Side-chain changes in a minibinder against a DUF7660 domain-containing protein

The target was a bacterial DUF7660 domain-containing protein.

Target sequence: MELHDLLDQVNDDQTFLRFARALMANRAATSPNGMDWQNNTIEGFLESAIAWAEDSEFGISQGLQPSNSWQQFAAFLYCGKIYE

Starting binder sequence: MSVKTMVRVLLRVLTELGRVFPLTLDQALEVILILPSFFRRISGEEEEDESEEEIVERAKEEVRRRFQ

The predicted pose of the binder on its target:
Amino acid sequence: MELHDLLDQVNDDQTFLRFARALMANRAATSPNGMDWQNNTIEGFLESAIAWAEDSEFGISQGLQPSNSWQQFAAFLYCGKIYE
Amino acid sequence: MSVKTMVRVLLRVLTELGRVFPLTLDQALEVILILPSFFRRISGEEEEDESEEEIVERAKEEVRRRFQ
Repeated sequence: MELHDLLDQVNDDQTFLRFARALMANRAATSPNGMDWQNNTIEGFLESAIAWAEDSEFGISQGLQPSNSWQQFAAFLYCGKIYE
Repeated sequence: MSVKTMVRVLLRVLTELGRVFPLTLDQALEVILILPSFFRRISGEEEEDESEEEIVERAKEEVRRRFQ
């Protein structure tokens, strides 16, 4: 199951942890050339996640619901990987 | 618990640990796995009493234990 599929399923701490474990496994499996991950430092990862949060109001502009804060948090972390 | 509070706790834990020792991105991801158990302890009505500071300190202690 792809990361985005797991992200779509997040609605509590257990589904969040399933996503987070997959995110970590994705990082560990990434080759040294790193083409899937935009960021390789904590600072870059957080900068990307924060930029997404500011640009999208933690995903509200993309259809995420404020009542599902676990999913918003998961999306924040996902965007640390992928957001430019 | 709001996503803003979750992010604030994450940032405090990472920042305060980073002052003691350098963290890698991989270690930061491990912190993310630890935090959910601490988030369940925060009550909306008593978030101020069972304070964010207390949660941050307990999470930092757990992270230090795991990283040895």

All structures were modeled, and the effects on binding are estimates drawn from them that have not been tested by experiment.

1. L25→A/F39→L was predicted to be strongly deleterious relative to the parent, meaning the best design so far, here the starting binder. In the parent's second helix, L25 lay against target W37, N40 and F45, and F39 against target W70 and F73. The variant could not be placed reliably on the target. Shrinking both side chains probably removed hydrophobic packing from two aromatic patches, although their contributions could not be separated. The parent was retained.

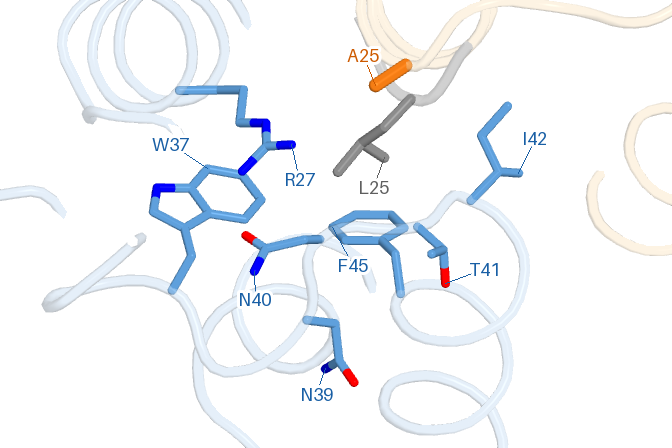
L25→A near target R27, W37, N40 and F45, with the old side chain in gray, the new one in orange and target residues in blue. The close-ups each come from a single predicted structure, whose polar contacts are dashed; the discussion ignores those that don't recur across predictions.

2. P36→G, in the second helix, was predicted to be neutral and was not adopted. The proline ring had rested on target F16, L17 and W70, which glycine only grazed, and binder I32 lost its contact with target F16. In this parent, the packing supplied by proline appeared dispensable.

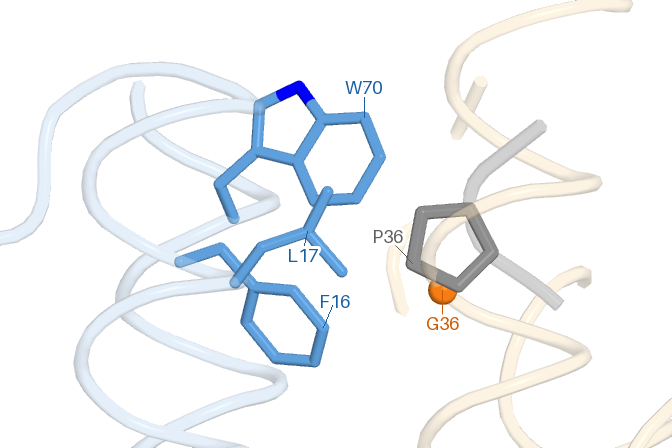
P36→G with target F16, L17 and W70.

3. With L14→A/L25→A, predicted binding was greatly reduced, and the parent stood. L14, in the first helix, had contacted target L46, while L25 had occupied the patch around target W37 and F45. No dependable complex emerged. The recurrence of L25→A in a second poor design suggested that a methyl group was too small for that patch, though the loss of L14 may also have mattered.

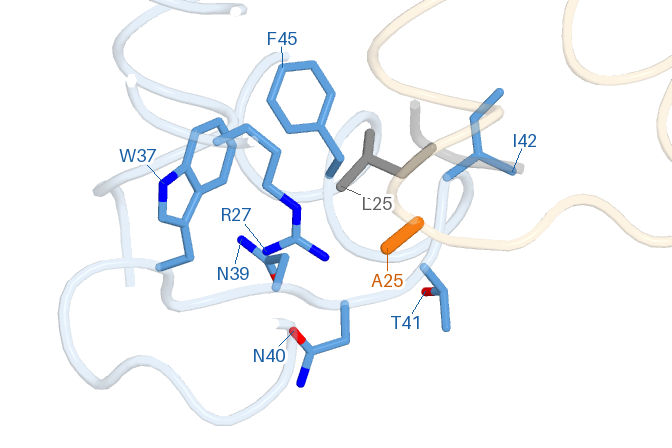
L25→A beside target W37, N40, I42 and F45.

4. V7→W/L25→W/L33→M was predicted to be highly deleterious and was discarded. In the parent, V7 of the first helix sat among target F58, F73 and F76, L25 met the target's W37 patch, and L33 of the second helix lay along target A20, R21 and M24. The variant's binding mode was too uncertain to assign contacts. Tryptophan may have been too bulky at either site, but no single change could be blamed.

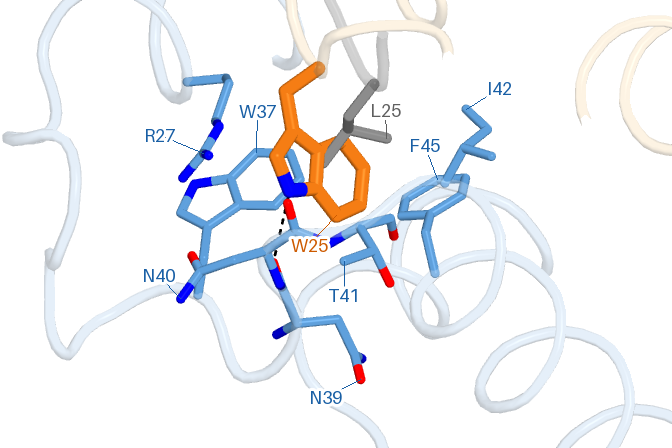
L25→W with target R27, W37, N40 and F45.

5. Predicted binding was sharply reduced by V3→L/L23→Y/E30→Y, and none of these changes was kept. Each new side chain retained its predecessor's partners: L3 in the first helix met target F58, Q72 and F73, Y23 in the loop met target I42, and Y30 in the second helix met target M24. Elsewhere, binder L25 gained target I42, but the backbone hydrogen bond from binder M1 to target S69 disappeared, as did the contacts of binder K4 with target F58 and binder L29 with target M24. The larger residues may have displaced their neighbors from the target.

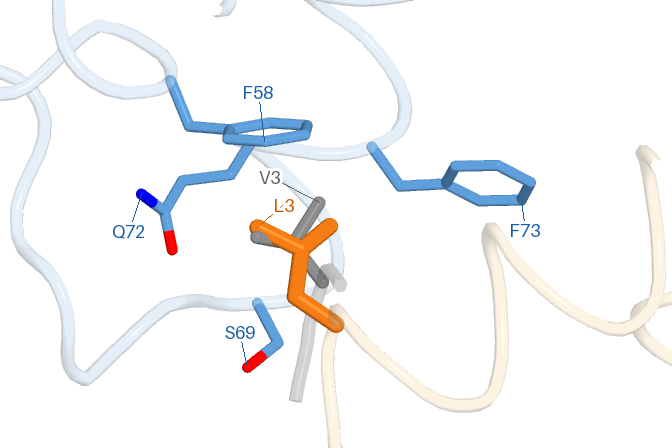
V3→L among target F58, S69, Q72 and F73.

6. R40→Y left predicted binding essentially unchanged, and arginine was retained. From the second helix, R40 had lain against target D13 and formed a salt bridge with it, whereas tyrosine scarcely reached that residue. The ion pair therefore seemed to contribute little, as is common where water competes for charged groups.

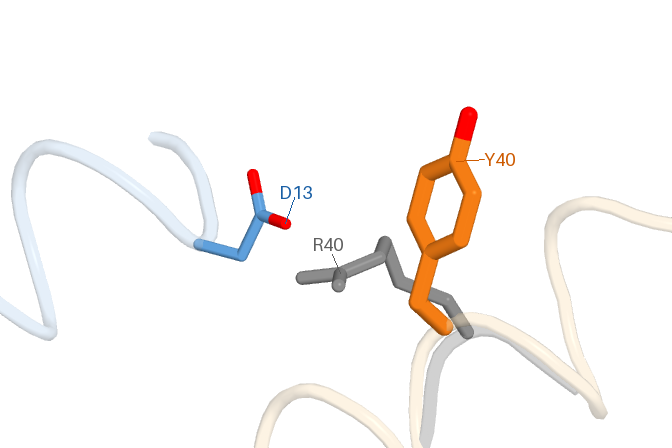
R40→Y opposite target D13.

7. L10→A/L25→F/P36→R was predicted to be strongly deleterious, so the parent remained. Alanine at position 10, in the first helix, gave up most of the contact with target F73. F25 kept target W37 and F45 but exchanged N40 for R27 and I42. R36 preserved the proline's partners and added a salt bridge to target D13 and a hydrogen bond to its backbone. Meanwhile, binder D26 lost its salt bridge with target R27, and binder I32 and L33 lost target F16 and R21, respectively. The new polar bonds apparently could not offset the disruption elsewhere.

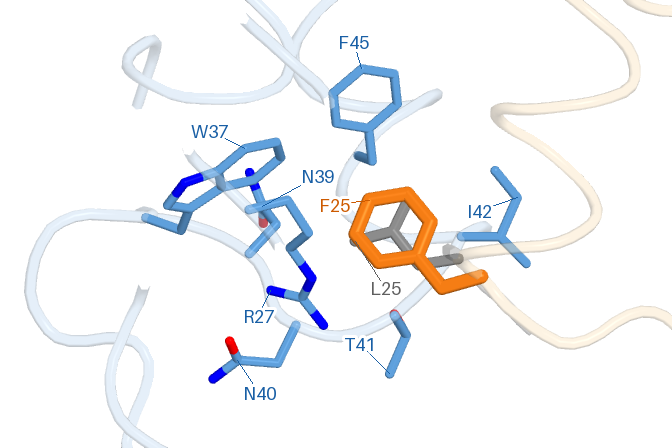
L25→F with target R27, W37, I42 and F45.

8. For V3→Y/A28→I/P36→Y, predicted binding was greatly reduced, and the design was set aside. V3 had contacted target F58, Q72 and F73, A28 of the second helix had faced target I42, and P36 had met target F16, L17 and W70. Modeling gave no trustworthy arrangement of the two proteins. Since every change enlarged a compact interface residue, crowding was a plausible cause.

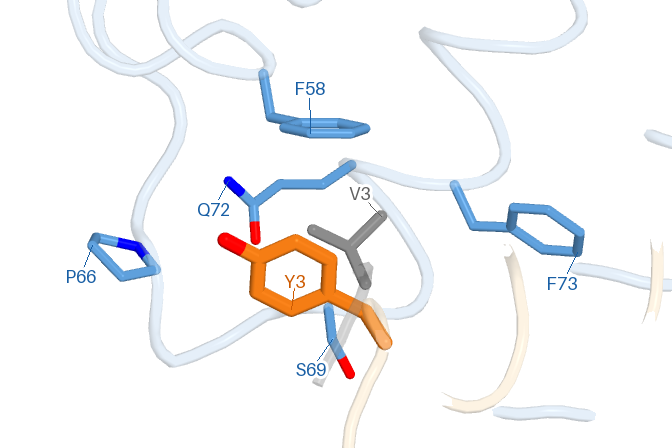
V3→Y, with the variant superposed on the parent's pose, near target F58, P66, S69, Q72 and F73.

9. L11→K/I32→Y was predicted to be deleterious and was not carried forward. In the first helix, L11 had contacted target L46, whereas lysine contacted target I50. In the second, tyrosine kept the contact of I32 with target L77 but met target F45 in place of F16. Both changes brought polar groups to nonpolar surfaces, which may have imposed a cost for shedding water.

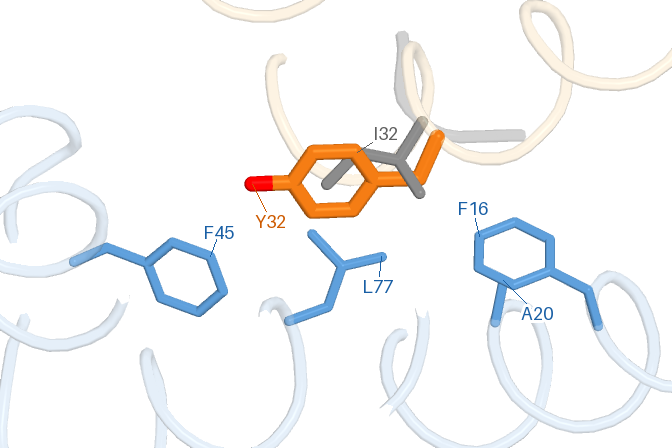
I32→Y among target F16, A20, F45 and L77.

10. M6→I/L23→F/L25→E reduced predicted binding severely, leaving the parent in place. M6 of the first helix had rested on target S69, W70 and F73, and binder L23 on target I42. The variant had no reliable pose from which to read contacts. A carboxylate at position 25 would be expected to suit target W37 and F45 poorly, although that position was again not altered alone.

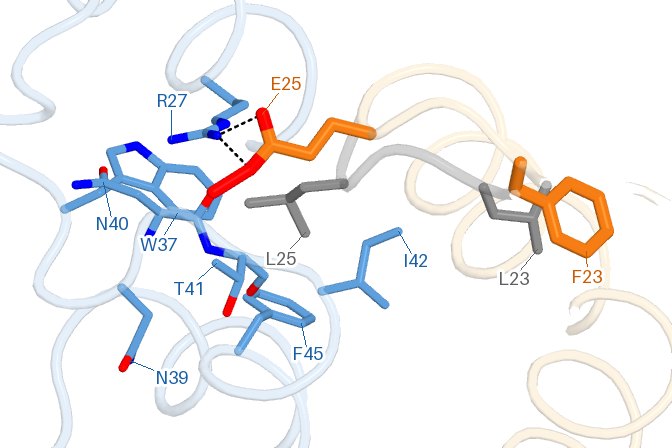
L25→E and L23→F near target W37, N40, I42 and F45.

11. L33→N/D49→G was predicted to be beneficial, and this design became the parent. Where leucine had simply lain against target A20, R21 and M24, asparagine stayed against A20 and R21 and hydrogen-bonded to their backbone. Binder L25 also gained target R27, and binder L29 gained target L23 and W37. Position 49, in a binder loop, had no persistent target contact before or after. The amide may thus have seated the second helix more closely, though a contribution from D49→G could not be excluded.

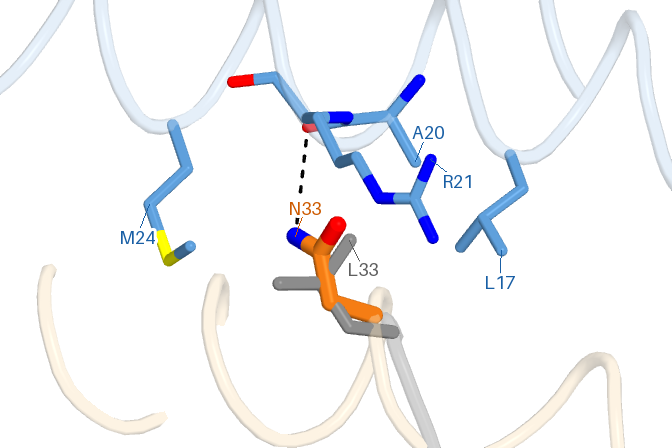
L33→N beside target L17, A20, R21 and M24.

12. P36→G, made in the new parent, was predicted to be deleterious, and proline was kept. Glycine held none of the ring's contacts with target F16, L17 and W70, and binder M6 lost target S69. The same change had been neutral in design 2, where glycine still brushed that patch, so its cost appeared to depend on the surrounding sequence.

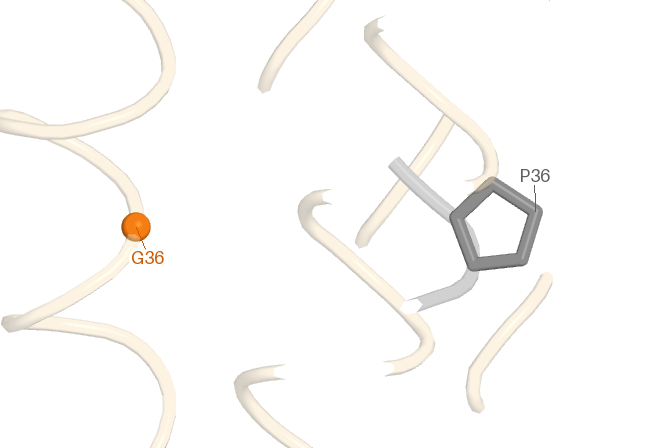
P36→G, with the parent binder superposed on the new pose and no target residue near enough to be drawn.

13. With F21→R, predicted binding was about the same, and the parent was not replaced. Neither residue at this loop position engaged the target consistently, which probably explained why a charge could be substituted for an aromatic ring.

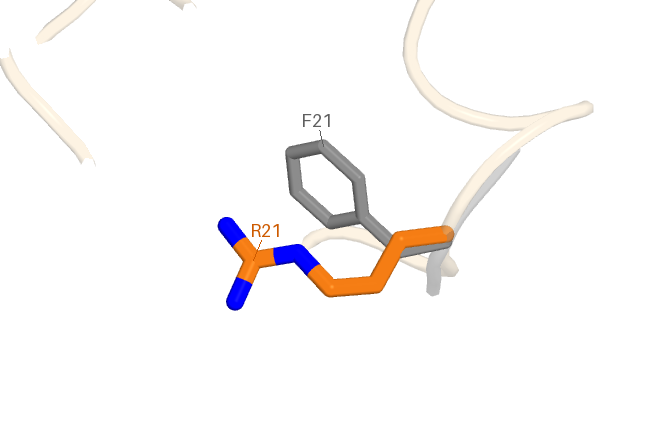
F21→R, with no target residue close enough to be shown.

14. L11→F/E30→D reduced predicted binding and was rejected. Phenylalanine kept target L46 and also reached target I50 and F76. The shorter aspartate, however, nearly lost target M24, and binder L29 parted from target F45. Either the ring disturbed neighboring packing or the reach of glutamate mattered, or perhaps both; the paired changes left this unresolved.

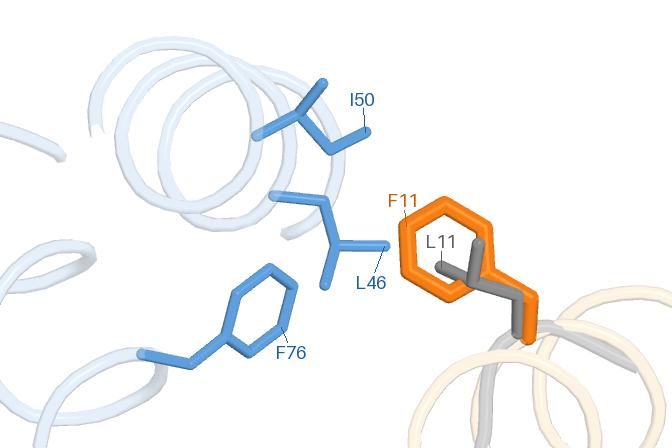
L11→F with target L46, I50 and F76.

15. V7→A/P36→G/S37→E improved predicted binding, and all three changes passed into the parent. A7 retained target F58 and F76 but not F73, while G36 only skimmed the proline's former partners. In the second helix, E37 reached target L17, where serine had made no lasting contact, and binder L11 gained target I50. A smaller residue at position 7 may have let the first helix settle, and the methylene groups of glutamate may have covered target L17. Since P36→G alone had never helped, the gain more likely involved one or both of the other changes.

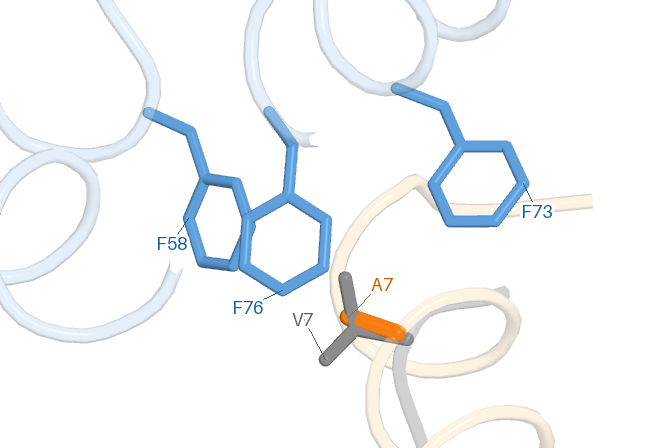
V7→A among target F58, F73 and F76.

16. G18→D, in the first helix, was predicted to be beneficial and was adopted. Glycine had made no stable contact, whereas aspartate lay against target I42, and binder V3 gained target S69. The new carboxylate also came close to target E43, a pairing of like charges that would ordinarily repel. The added packing, or the replacement of a flexible glycine within a helix, presumably outweighed that penalty.

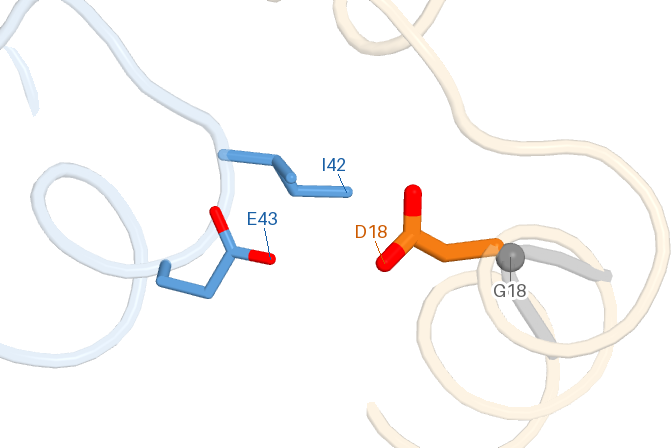
G18→D beside target I42 and E43.

Design 16 was the best overall. It carried V7→A/G18→D/L33→N/P36→G/S37→E/D49→G, its interface was modeled with confidence, and its predicted binding was greatly improved over that of the starting binder.

Final binder sequence: MSVKTMARVLLRVLTELDRVFPLTLDQALEVINILGEFFRRISGEEEEGESEEEIVERAKEEVRRRFQ

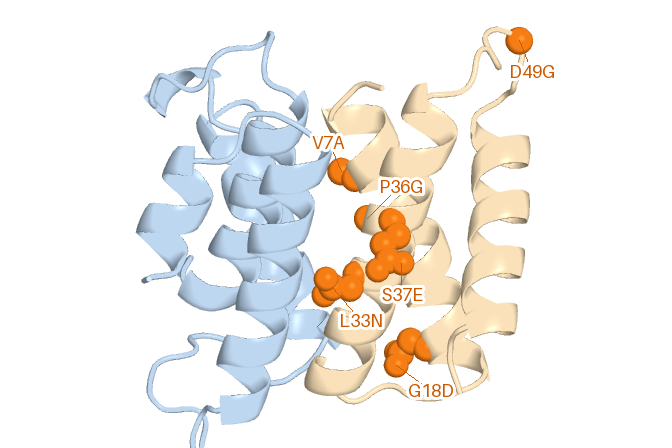
The final complex, with the target in pale blue, the binder in pale orange and side chains that differ from the start as orange spheres.

Taken together, the predictions favored two helices presenting mostly small and medium nonpolar side chains to a hydrophobic target face. On the first, V3, M6, A7 and L10 covered the aromatic cluster of target F58, W70, F73 and F76, while L11 and L14 met target L46, I50 and I42. On the second, L25 and L29 covered target W37 and F45, A28 faced target I42, I32 met target F45 and L77, and the aromatic F39 lay against target W70 and F73. Leucine appeared the safest choice at position 25, since every design replacing it fared far worse, albeit always alongside other changes.

Around this core, the favored designs had an amide at position 33 that bonded to the target backbone, glutamate at 37 against target L17, and aspartate at 18 against target I42, the only predicted gain traced to a single change. Binder D26 kept its salt bridge with target R27, whereas positions 21 and 40 tolerated the substitutions tried, and glycine at 36 depended on context. The predictions disfavored combinations that put bulkier aromatic residues into occupied sites, cut interface leucines back to alanine, or placed charges at positions 11 and 25.